# Worked problems in antibody design against a glutaredoxin domain-containing protein

The target is a glutaredoxin domain-containing protein from Actinomycetota, and the binder is an antibody Fv with a heavy and a light variable domain.

Target sequence: MAGEIVVYTRPGCPFCFMLRRGLRKRKIRFTEVNIWEDPAAAAAVRAVADGNETVPTVHVAGQWLVNPKAAKVAELAAA
Starting antibody, heavy then light: VH: EVQLVESGGGLVQPGGSLRLSCAASGFTLSNYLIHWVRQAPGKGLEWVAATEVKEGFITYADSVKGRFTISADTSKNTAYLQMNSLRAEDTAVYYCARDDQELYDGFAYWGQGTLVTVSS VL: DIQMTQSPSSLSASVGDRVTITCRASQSILNDLAWYQQKPGKAPKLLIYSASNLASGVPSRFSGSRSGTDFTLTISSLQPEDFATYYCQQDDYIPTFGQGTKVEIK

Computed backbone of the complex, before any changes:
């Protein structure tokens, strides 16, 4: 639980693909959640993305990041 | 030996189409992310598109979105860049490159490039 | 979108000189920065990855460093085969390249 990184995605999301690539290059482990297959996950994203299902959205170190770059995720994961 | 060989470049009029090929050898194309990068004569490098063949993810630069389509034929171990509605500013040498994200941050393997000239 | 500002655009140097090229990222990319060498008519060759690691087969006179969003490529003693154009590339997001630095013989 502590230090867990959760990446909220959907099929065919180009920015999700680029974020995943950036995290893998940094050897950062994370869990992916497909919001199209998980209504609770979609609701969680809407709660932090002004009612939109904006992906990628990342939960890291107790914070929510909407459409972040991999470097920002990595900074918070190391803190 | 890992190799990438581009082909299909040539002279084409504005508004025309070309299909570039990136033939891979020494590795299985579908296990890697493939990038297209272009370089206008005398100019710098510009990223164009990428595909992760196995899962079918595709990303384009804004300058080519809607006009270029990336695809692959795994039976031929070859990636393709279909270029439509070509413009003079698309004139460049087009490279394909393999993303070695497990080993390198950049691209260690590039093809030799193929020249596309868009001129009336 | 992450922009890479590379400087200088060109420089003249003699064999044996120490050469320094810089790139600045428009936002944090941590160490996700590569350097390439390109000779006329050839594809780019990867020199440095992760800001400071030498790619396989690259001579030790090449080195890279980072200070925040500023990245430096150094050639400690320029050799005849080092006259080329050098590019930085960020790879944290959609890849972008610096404008290039042409290193010419004085």
């Amino acid at each position: 639980m502590a230090g867990e990184i959760v990446v909220y995605t959907r099929p065919g999301c180009p920015f999700c693909f680029m974020l995943r690539r950036g995290l893998r290059k940094r050897k950062i482990r994370f869990t992916e959640v497909n919001i199209w297959e998980d209504p609770a996950a979609a609701a969680a994203v809407r709660a932090v993305a002004d009612g939109n299902e904006t992906v990628p959205t990342v939960h890291v170190a107790g914070q929510w990041l909407v459409n972040p770059k991999a470097a920002k995720v990595a900074e918070l994961a190391a803190a | 030996e890992v190799q990438l060989v581009e082909s299909g470049g040539g002279l084409v009029q504005p508004g025309g189409s070309l299909r570039l090929s990136c033939a891979a050898s020494g590795f299985t194309l579908s296990n890697y992310l493939i990038h297209w990068v272009r370089q206008a004569p005398g100019k710098g490098l510009e990223w164009v598109a990428a595909t992760e063949v196995k899962e079918g993810f595709i990303t384009y630069a804004d300058s080519v979105k809607g006009r270029f389509t990336i695809s692959a034929d795994t039976s031929k171990n070859t990636a393709y860049l279909q270029m439509n509605s070509l413009r003079a500013e698309d004139t460049a040498v087009y490279y394909c490159a393999r993303d070695d994200q497990e080993l390198y941050d950049g691209f260690a393997y590039w093809g030799q490039g193929t020249l596309v000239t868009v001129s009336s | 979108d992450i922009q890479m500002t590379q400087s200088p655009s060109s420089l003249s140097a003699s064999v044996g000189d120490r050469v320094t090229i810089t790139c600045r990222a428009s936002q944090s990319i941590l160490n996700d920065l590569a350097w390439y060498q390109q000779k006329p008519g050839k594809a780019p060759k990867l020199l440095i990855y992760s800001a400071s690691n030498l790619a396989s087969g690259v001579p030790s006179r090449f080195s890279g460093s980072r200070s925040g969003t500023d990245f430096t490529l150094t050639i400690s003693s320029l050799q005849p085969e080092d006259f080329a154009t050098y590019y930085c590339q960020q790879d944290d997001y959609i890849p972008t390249f610096g404008q290039g630095t042409k290193v010419e013989i004085k």

Glutaredoxins are small proteins of thiol-disulfide chemistry. No binding was measured here: the structures and the effects of every edit are output from a structure prediction model. Residues are numbered sequentially along each chain.

The modelled site is a strongly basic helical surface with a greasy end. Phe15, Phe17 and Met18 of the target form the greasy part. Arg21, Arg24, Lys25 and Arg26 supply positive charge, with Lys27 and Lys69 in nearby loops. A second helical stretch offers Ala70, Ala71, Ala74 and the acidic Glu75. In the starting model, heavy Leu33, Glu52 and Phe57 lie against Phe17, while light Asp32, Asp91 and Asp92 pair with the basic residues.

Each mutant below is compared with the baseline, the best design so far.

Mutant 1. Problem: The edit is heavy Thr59→Ile, in CDR-H2. Thr59 makes no steady contact with the target, though Pro14, Phe17 and Met18 are nearby. Classify the mutant as affinity-enhancing, affinity-reducing or neutral. Solution: Predicted affinity-enhancing; it becomes the baseline. Ile59 makes no steady contact either. Elsewhere, heavy Asp105 gains a salt bridge with target Lys25, while light Asp91 loses its packing there. A greasy side chain may suit this greasy neighborhood, but the contacts do not establish the cause.

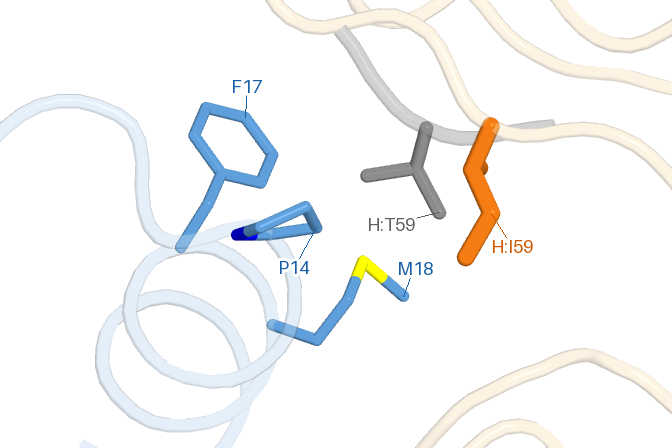
Heavy Thr59→Ile, with the old side chain in gray, the new one in orange and target Pro14, Phe17 and Met18 in blue. Each close-up shows one of several predicted models, with close polar atoms joined by dashes; the discussion ignores those that don't recur across predictions.

Mutant 2. Problem: The edit is light Asp32→Leu, in CDR-L1. Asp32 forms salt bridges with target Lys25 and Arg26. Is predicted binding enhanced? Solution: No, it is predicted to be diminished, and the baseline stands. Leu32 only packs against Arg26. The heavy Asp105 salt bridge with Lys25 and the light Ser28 hydrogen bond to Glu75 also disappear. The likely reason is charge: leucine cannot pair with the two basic residues.

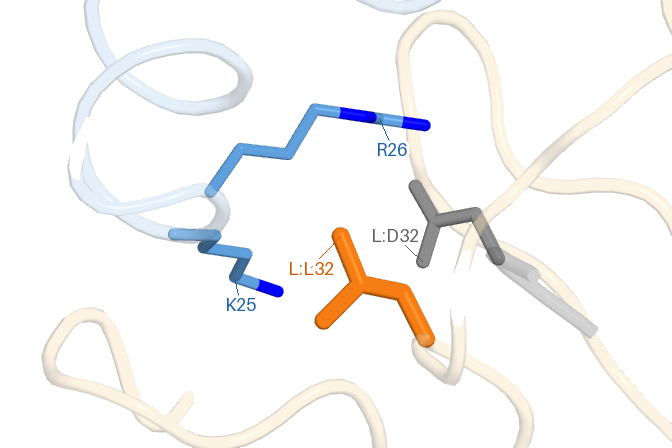
Light Asp32→Leu, with target Lys25 and Arg26.

Mutant 3. Problem: The edits are heavy Gln101→Glu + light Asp92→Tyr, in CDR-H3 and CDR-L3. Gln101 packs against target Arg21. Asp92 pairs with Arg26, and its side chain hydrogen-bonds to the backbone of Ala71, which it also packs against. Is the pair expected to be affinity-enhancing or affinity-reducing? Solution: Expected to be reducing; the baseline is unchanged. The model places neither new residue reliably, so no new contacts can be read. Losing the acid beside Arg26 may matter, but this mutant cannot separate the two edits.

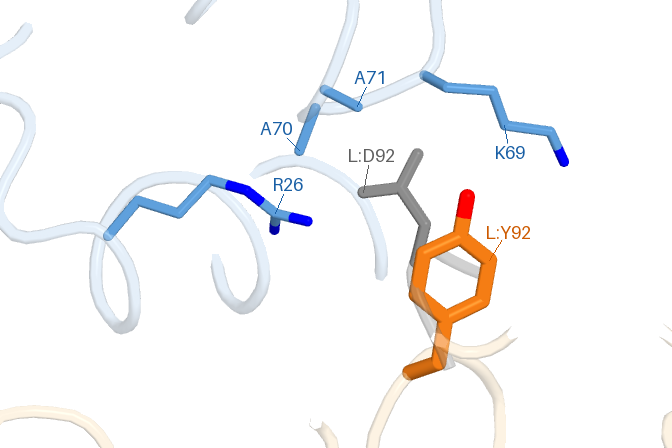
Light Asp92→Tyr, with target Arg26, Lys69, Ala70 and Ala71.

Mutant 4. Problem: The edit is heavy Phe57→Trp, in CDR-H2. Phe57 packs against target Pro14, Phe17 and Met18. Classify the mutant as affinity-enhancing, affinity-reducing or neutral. Solution: Predicted neutral; the baseline stays. Trp57 keeps Phe17 and touches Gly12, but gives up Pro14 and Met18. Heavy Glu55 also loses its salt bridge with Arg20. One large aromatic probably stands in for another against Phe17.

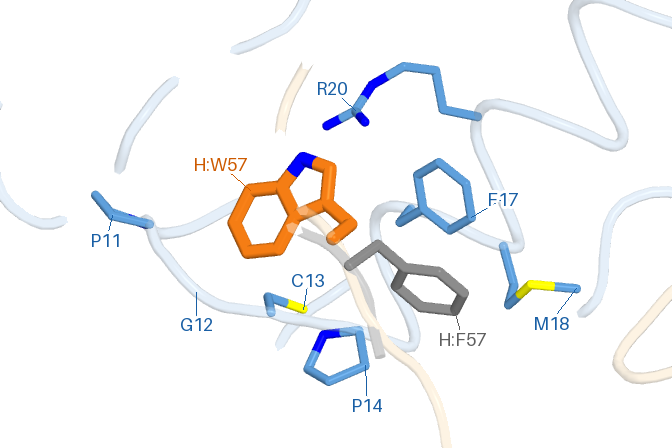
Heavy Phe57→Trp, with target Pro11, Gly12, Cys13, Pro14, Phe17, Met18 and Arg20.

Mutant 5. Problem: The edit is heavy Glu52→Asn, also in CDR-H2. Glu52 packs against target Phe17 and forms no salt bridge in the baseline. Is predicted binding enhanced? Solution: No, it is predicted to be essentially unaltered, so the baseline remains. Asn52 still packs against Phe17, and heavy Leu33 adds a contact with Met18. Because the glutamate's charge is unpaired here, removing it plausibly costs little.

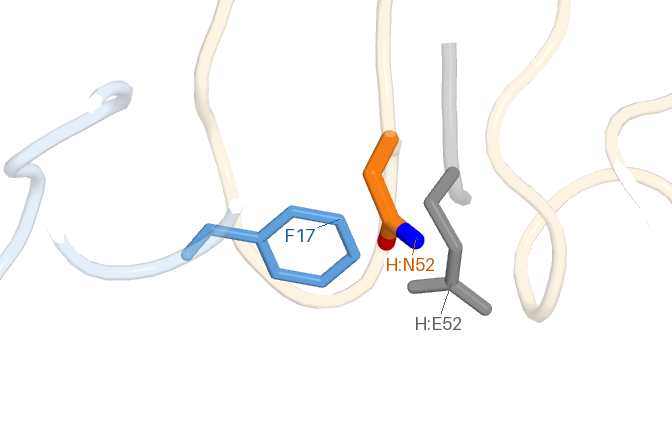
Heavy Glu52→Asn, with target Phe17.

Mutant 6. Problem: The edit is light Leu30→Asn, in CDR-L1. Leu30 packs against target Ala71 and Glu75. Is it expected to be affinity-enhancing or affinity-reducing? Solution: Expected to be reducing; the baseline stands. Asn30 makes only marginal contact with Arg26 and Ala71. Heavy Glu52 gains salt bridges with Arg20 and Arg24, but heavy Glu55 loses its own with Arg20, and light Ser28 loses its hydrogen bond to Glu75. A polar amide is probably a poor replacement for a greasy side chain beside alanine.

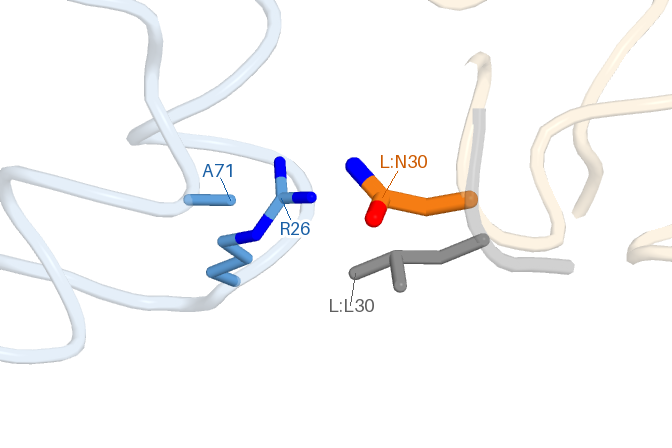
Light Leu30→Asn, the old binder laid onto the new pose, with target Arg26 and Ala71.

Mutant 7. Problem: The edits are heavy Leu33→Tyr + heavy Glu102→Asp, in CDR-H1 and CDR-H3. Leu33 packs against target Phe17. Glu102 packs against Arg24, and its backbone hydrogen-bonds to Lys27. Classify the mutant as affinity-enhancing, affinity-reducing or neutral. Solution: Predicted affinity-reducing; the baseline is kept. Tyr33 touches both Phe17 and Arg21, but Asp102 has only a faint contact with Lys27. Salt bridges from heavy Glu55 to Arg20 and heavy Asp105 to Lys25 vanish, while heavy Asp99 gains one with Lys25. The lost charge pairs may contribute, but neither edit can be blamed alone.

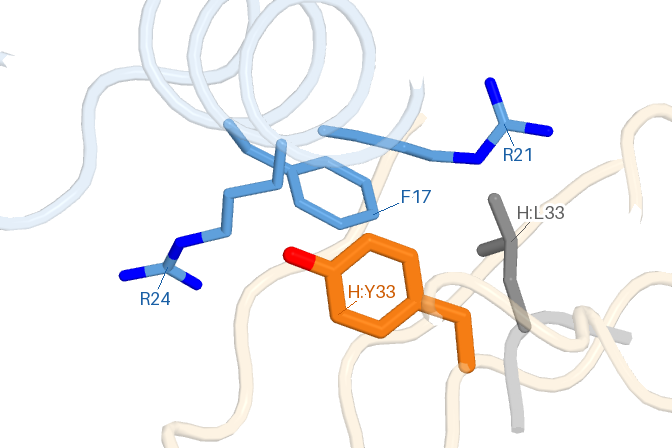
Heavy Leu33→Tyr, with target Phe17, Arg21 and Arg24.

Mutant 8. Problem: The edits are heavy Glu55→Phe + heavy Gln101→Glu, in CDR-H2 and CDR-H3. Glu55 packs against target Phe17 and pairs with Arg20; Gln101 packs against Arg21. Is predicted binding enhanced? Solution: No, it is predicted to be essentially unaltered, and the baseline does not move. Phe55 keeps Phe17 but cannot pair with Arg20. Glu101 forms a salt bridge with Arg24 and packs against Lys25. One charge pair gained for one lost may explain the balance, though the edits are not separated.

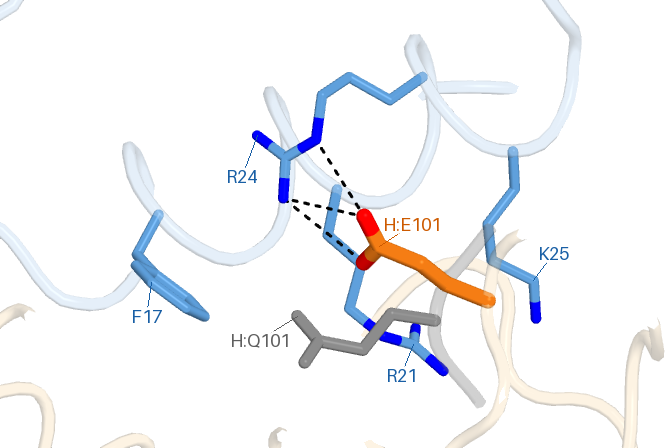
Heavy Gln101→Glu, with target Phe17, Arg21, Arg24 and Lys25.

Mutant 9. Problem: The edit is light Leu30→Tyr, at the CDR-L1 position that packs against target Ala71 and Glu75. Is it expected to be affinity-enhancing or affinity-reducing? Solution: Expected to be neither; the baseline stays. Tyr30 keeps both contacts and adds Ala74, while heavy Asp105 loses its salt bridge with Lys25. The larger aromatic ring can apparently still cover the alanines, as asparagine barely does.

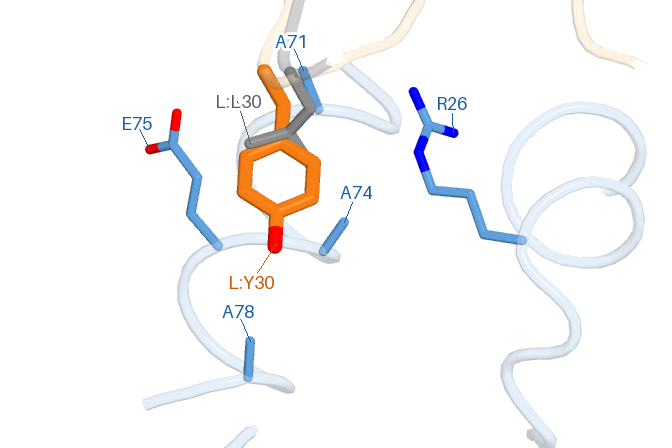
Light Leu30→Tyr, with target Arg26, Ala71, Ala74, Glu75 and Ala78.

Mutant 10. Problem: The edit is light Asp92→Arg, in CDR-L3. Asp92 pairs with target Arg26 and binds the backbone of Ala71 through its side chain. Classify the mutant as affinity-enhancing, affinity-reducing or neutral. Solution: Predicted strongly affinity-reducing; the baseline stands. Arg92 has no reliable placement. The edit puts positive charge where a negative one faced Arg26, so repulsion is a reasonable inference.

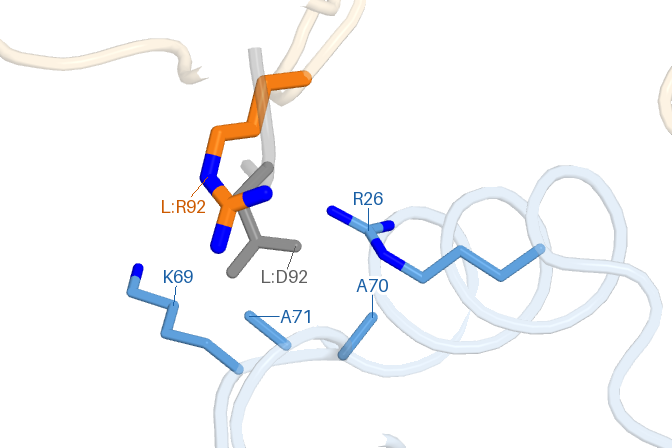
Light Asp92→Arg, with target Arg26, Lys69, Ala70 and Ala71.

Mutant 11. Problem: The edit is light Asp92→Tyr, now on its own, replacing the same contacts with target Arg26 and Ala71. Is predicted binding enhanced? Solution: No, it is predicted to be greatly diminished, and the baseline is retained. Tyr92 cannot be placed with confidence either. Tyrosine is uncharged, so repulsion is not needed to explain the fall; loss of the acid is the reading that fits both replacements.

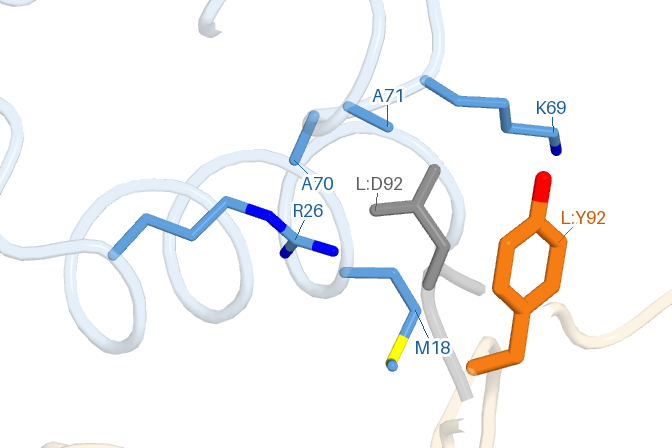
Light Asp92→Tyr, with target Met18, Arg26, Lys69, Ala70 and Ala71.

Mutant 12. Problem: The edit is light Ser28→Phe, in CDR-L1. Ser28 hydrogen-bonds to target Glu75. Is it expected to be affinity-enhancing or affinity-reducing? Solution: Expected to be neither; the baseline remains. Phe28 packs against Ala71 and Glu75. Heavy Asp99 gains a salt bridge with Lys25 as heavy Asp105 loses one, and the light Ile29 backbone loses its hydrogen bond to Arg26. New packing may offset the lost polar contacts.

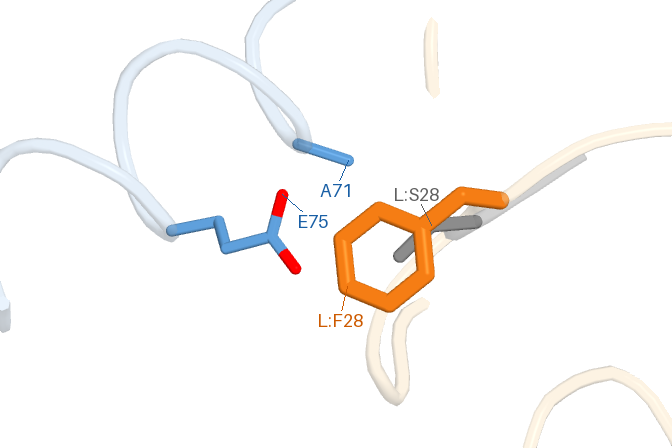
Light Ser28→Phe, with target Ala71 and Glu75.

Mutant 13. Problem: The edit is heavy Glu102→Ile, in CDR-H3. Glu102 packs against target Arg24, and its backbone hydrogen-bonds to Lys27. Classify the mutant as affinity-enhancing, affinity-reducing or neutral. Solution: Predicted neutral; the baseline is unchanged. Ile102 has no steady contact, and heavy Gln101 loses its packing against Arg21. The contacts alone would suggest a loss, and they do not explain why none is predicted.

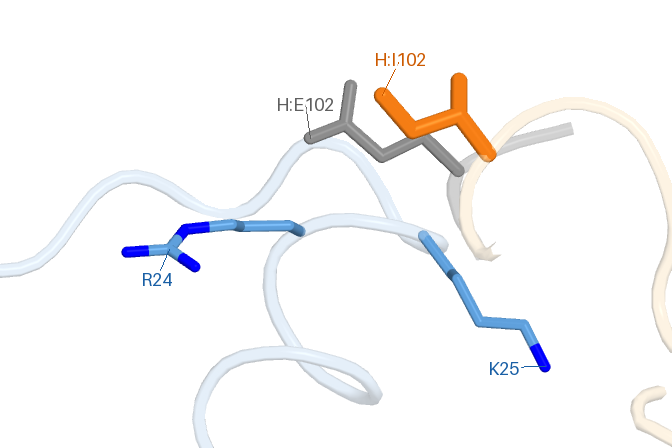
Heavy Glu102→Ile, with target Arg24 and Lys25.

Mutant 14. Problem: The edit is light Asp91→Leu, in CDR-L3. Asp91 forms salt bridges with target Arg21 and Lys25, and its backbone hydrogen-bonds to both. Is predicted binding enhanced? Solution: No, it is predicted to be greatly diminished; the baseline stands. Leu91 has no trustworthy position in the model. Leucine has no charge to offer two basic residues, which is the probable reason.

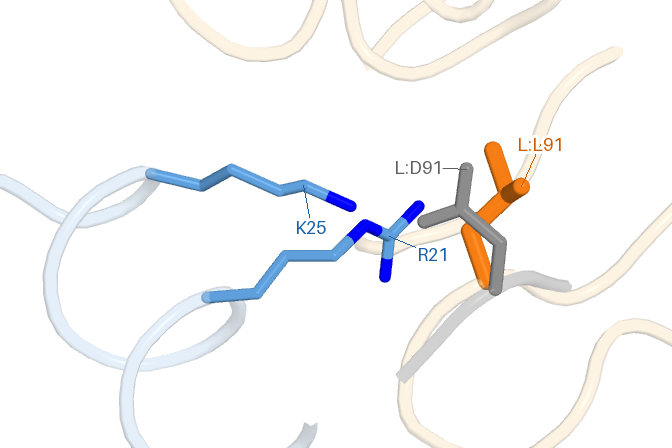
Light Asp91→Leu, the mutant laid onto the earlier design's pose, with target Arg21 and Lys25.

Mutant 15. Problem: The edits are heavy Gln101→Glu + light Ile94→Met, in CDR-H3 and CDR-L3. Gln101 packs against target Arg21, and Ile94 only grazes Met18. Is the pair expected to be affinity-enhancing or affinity-reducing? Solution: Expected to be enhancing; both edits enter the baseline. Glu101 forms salt bridges with Arg21 and Arg24 and packs against Arg21 and Lys25. Met94 makes no steady contact, and heavy Glu55 loses its salt bridge with Arg20. The new acid probably helps on this basic surface, but the share due to each edit is unknown.

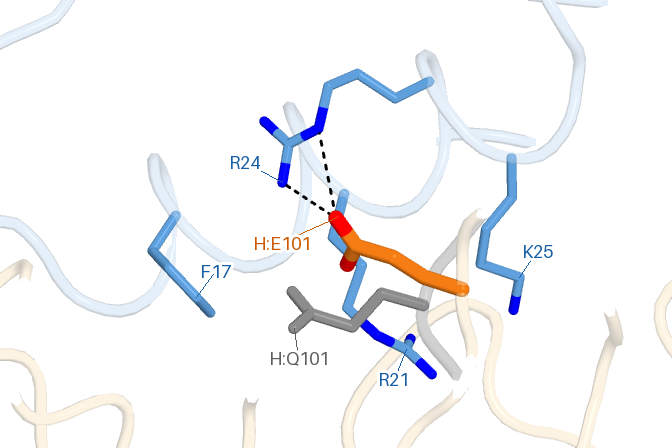
Heavy Gln101→Glu, with target Phe17, Arg21, Arg24 and Lys25.

Mutant 16. Problem: The edit is light Tyr93→Asp, in CDR-L3. Tyr93 packs against target Phe15 and Lys69. Classify the mutant as affinity-enhancing, affinity-reducing or neutral. Solution: Predicted affinity-enhancing; it becomes the baseline. Asp93 gives up Phe15 but forms a salt bridge with Lys69 while still packing against it. Light Leu30 gains Arg26, whereas light Ile2 loses Lys69 and heavy Leu33 loses Arg21. The opposite charge facing Lys69 is the likely benefit.

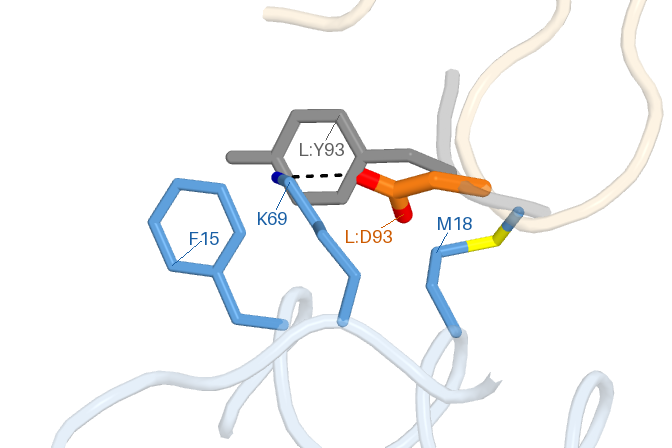
Light Tyr93→Asp, with target Phe15, Met18 and Lys69.

Mutant 17. Problem: The edit is light Asp32→Trp, in CDR-L1. Asp32 pairs with target Lys25 and Arg26. Is predicted binding enhanced? Solution: No, it is predicted to be diminished, and the baseline is kept. Trp32 packs against Lys25 but forms no salt bridge. Heavy Glu101 also loses its salt bridge with Arg24, and the light Ile29 backbone its hydrogen bond to Arg26. As with leucine here, bulk seems not to replace charge.

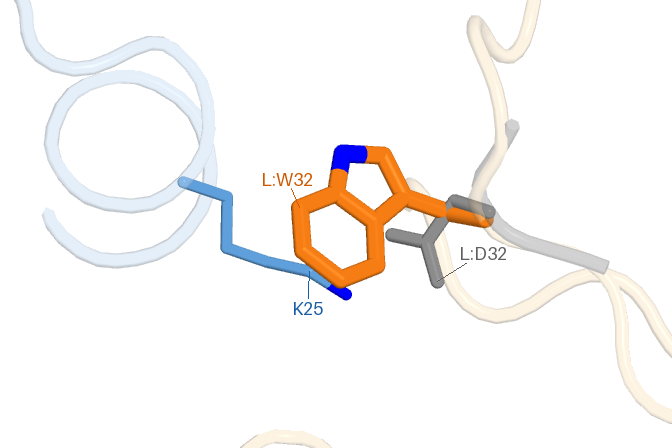
Light Asp32→Trp, the old binder laid onto the new pose, with target Lys25.

The overall best is therefore mutant 16, carrying heavy Thr59→Ile + heavy Gln101→Glu + light Tyr93→Asp + light Ile94→Met. It is predicted to bind far better than the start, in a model of moderate confidence.

Final antibody, heavy then light: VH: EVQLVESGGGLVQPGGSLRLSCAASGFTLSNYLIHWVRQAPGKGLEWVAATEVKEGFIIYADSVKGRFTISADTSKNTAYLQMNSLRAEDTAVYYCARDDEELYDGFAYWGQGTLVTVSS VL: DIQMTQSPSSLSASVGDRVTITCRASQSILNDLAWYQQKPGKAPKLLIYSASNLASGVPSRFSGSRSGTDFTLTISSLQPEDFATYYCQQDDDMPTFGQGTKVEIK

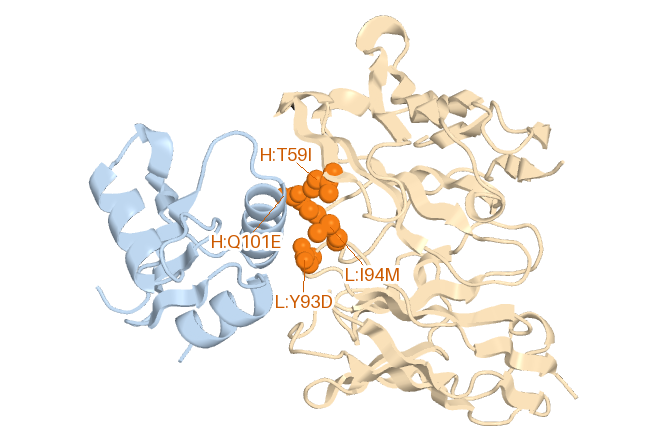
The whole final complex, with the target in pale blue, the binder in pale orange and the side chains that differ from the start as orange spheres.

What does this target want from a binder? Above all, the predictions favor acids facing its basic residues. Light Asp91 and Asp92 matter most: every replacement tried alone there is predicted to cost a great deal. Light Asp32 should also stay acidic, since neither leucine nor tryptophan makes up for it. Aspartate at light 93 suits Lys69. Glutamate at heavy 101 looks favorable near Arg21 and Arg24, but it was never tested alone.

The greasy end asks for matching side chains. Heavy 57 accepts phenylalanine or tryptophan against Phe17, and isoleucine is favored at heavy 59, where the final model shows it packing against Pro14, Phe17 and Met18. Light 30 needs leucine or tyrosine over Ala71, not asparagine. Heavy 52, heavy 102 and light 28 tolerate the single edits tried. The verdicts on heavy 33, heavy 55 and light 94 stay open, because those edits came only in pairs. The main things to avoid are positive charge at light 92 and uncharged side chains at light 32, 91 or 92.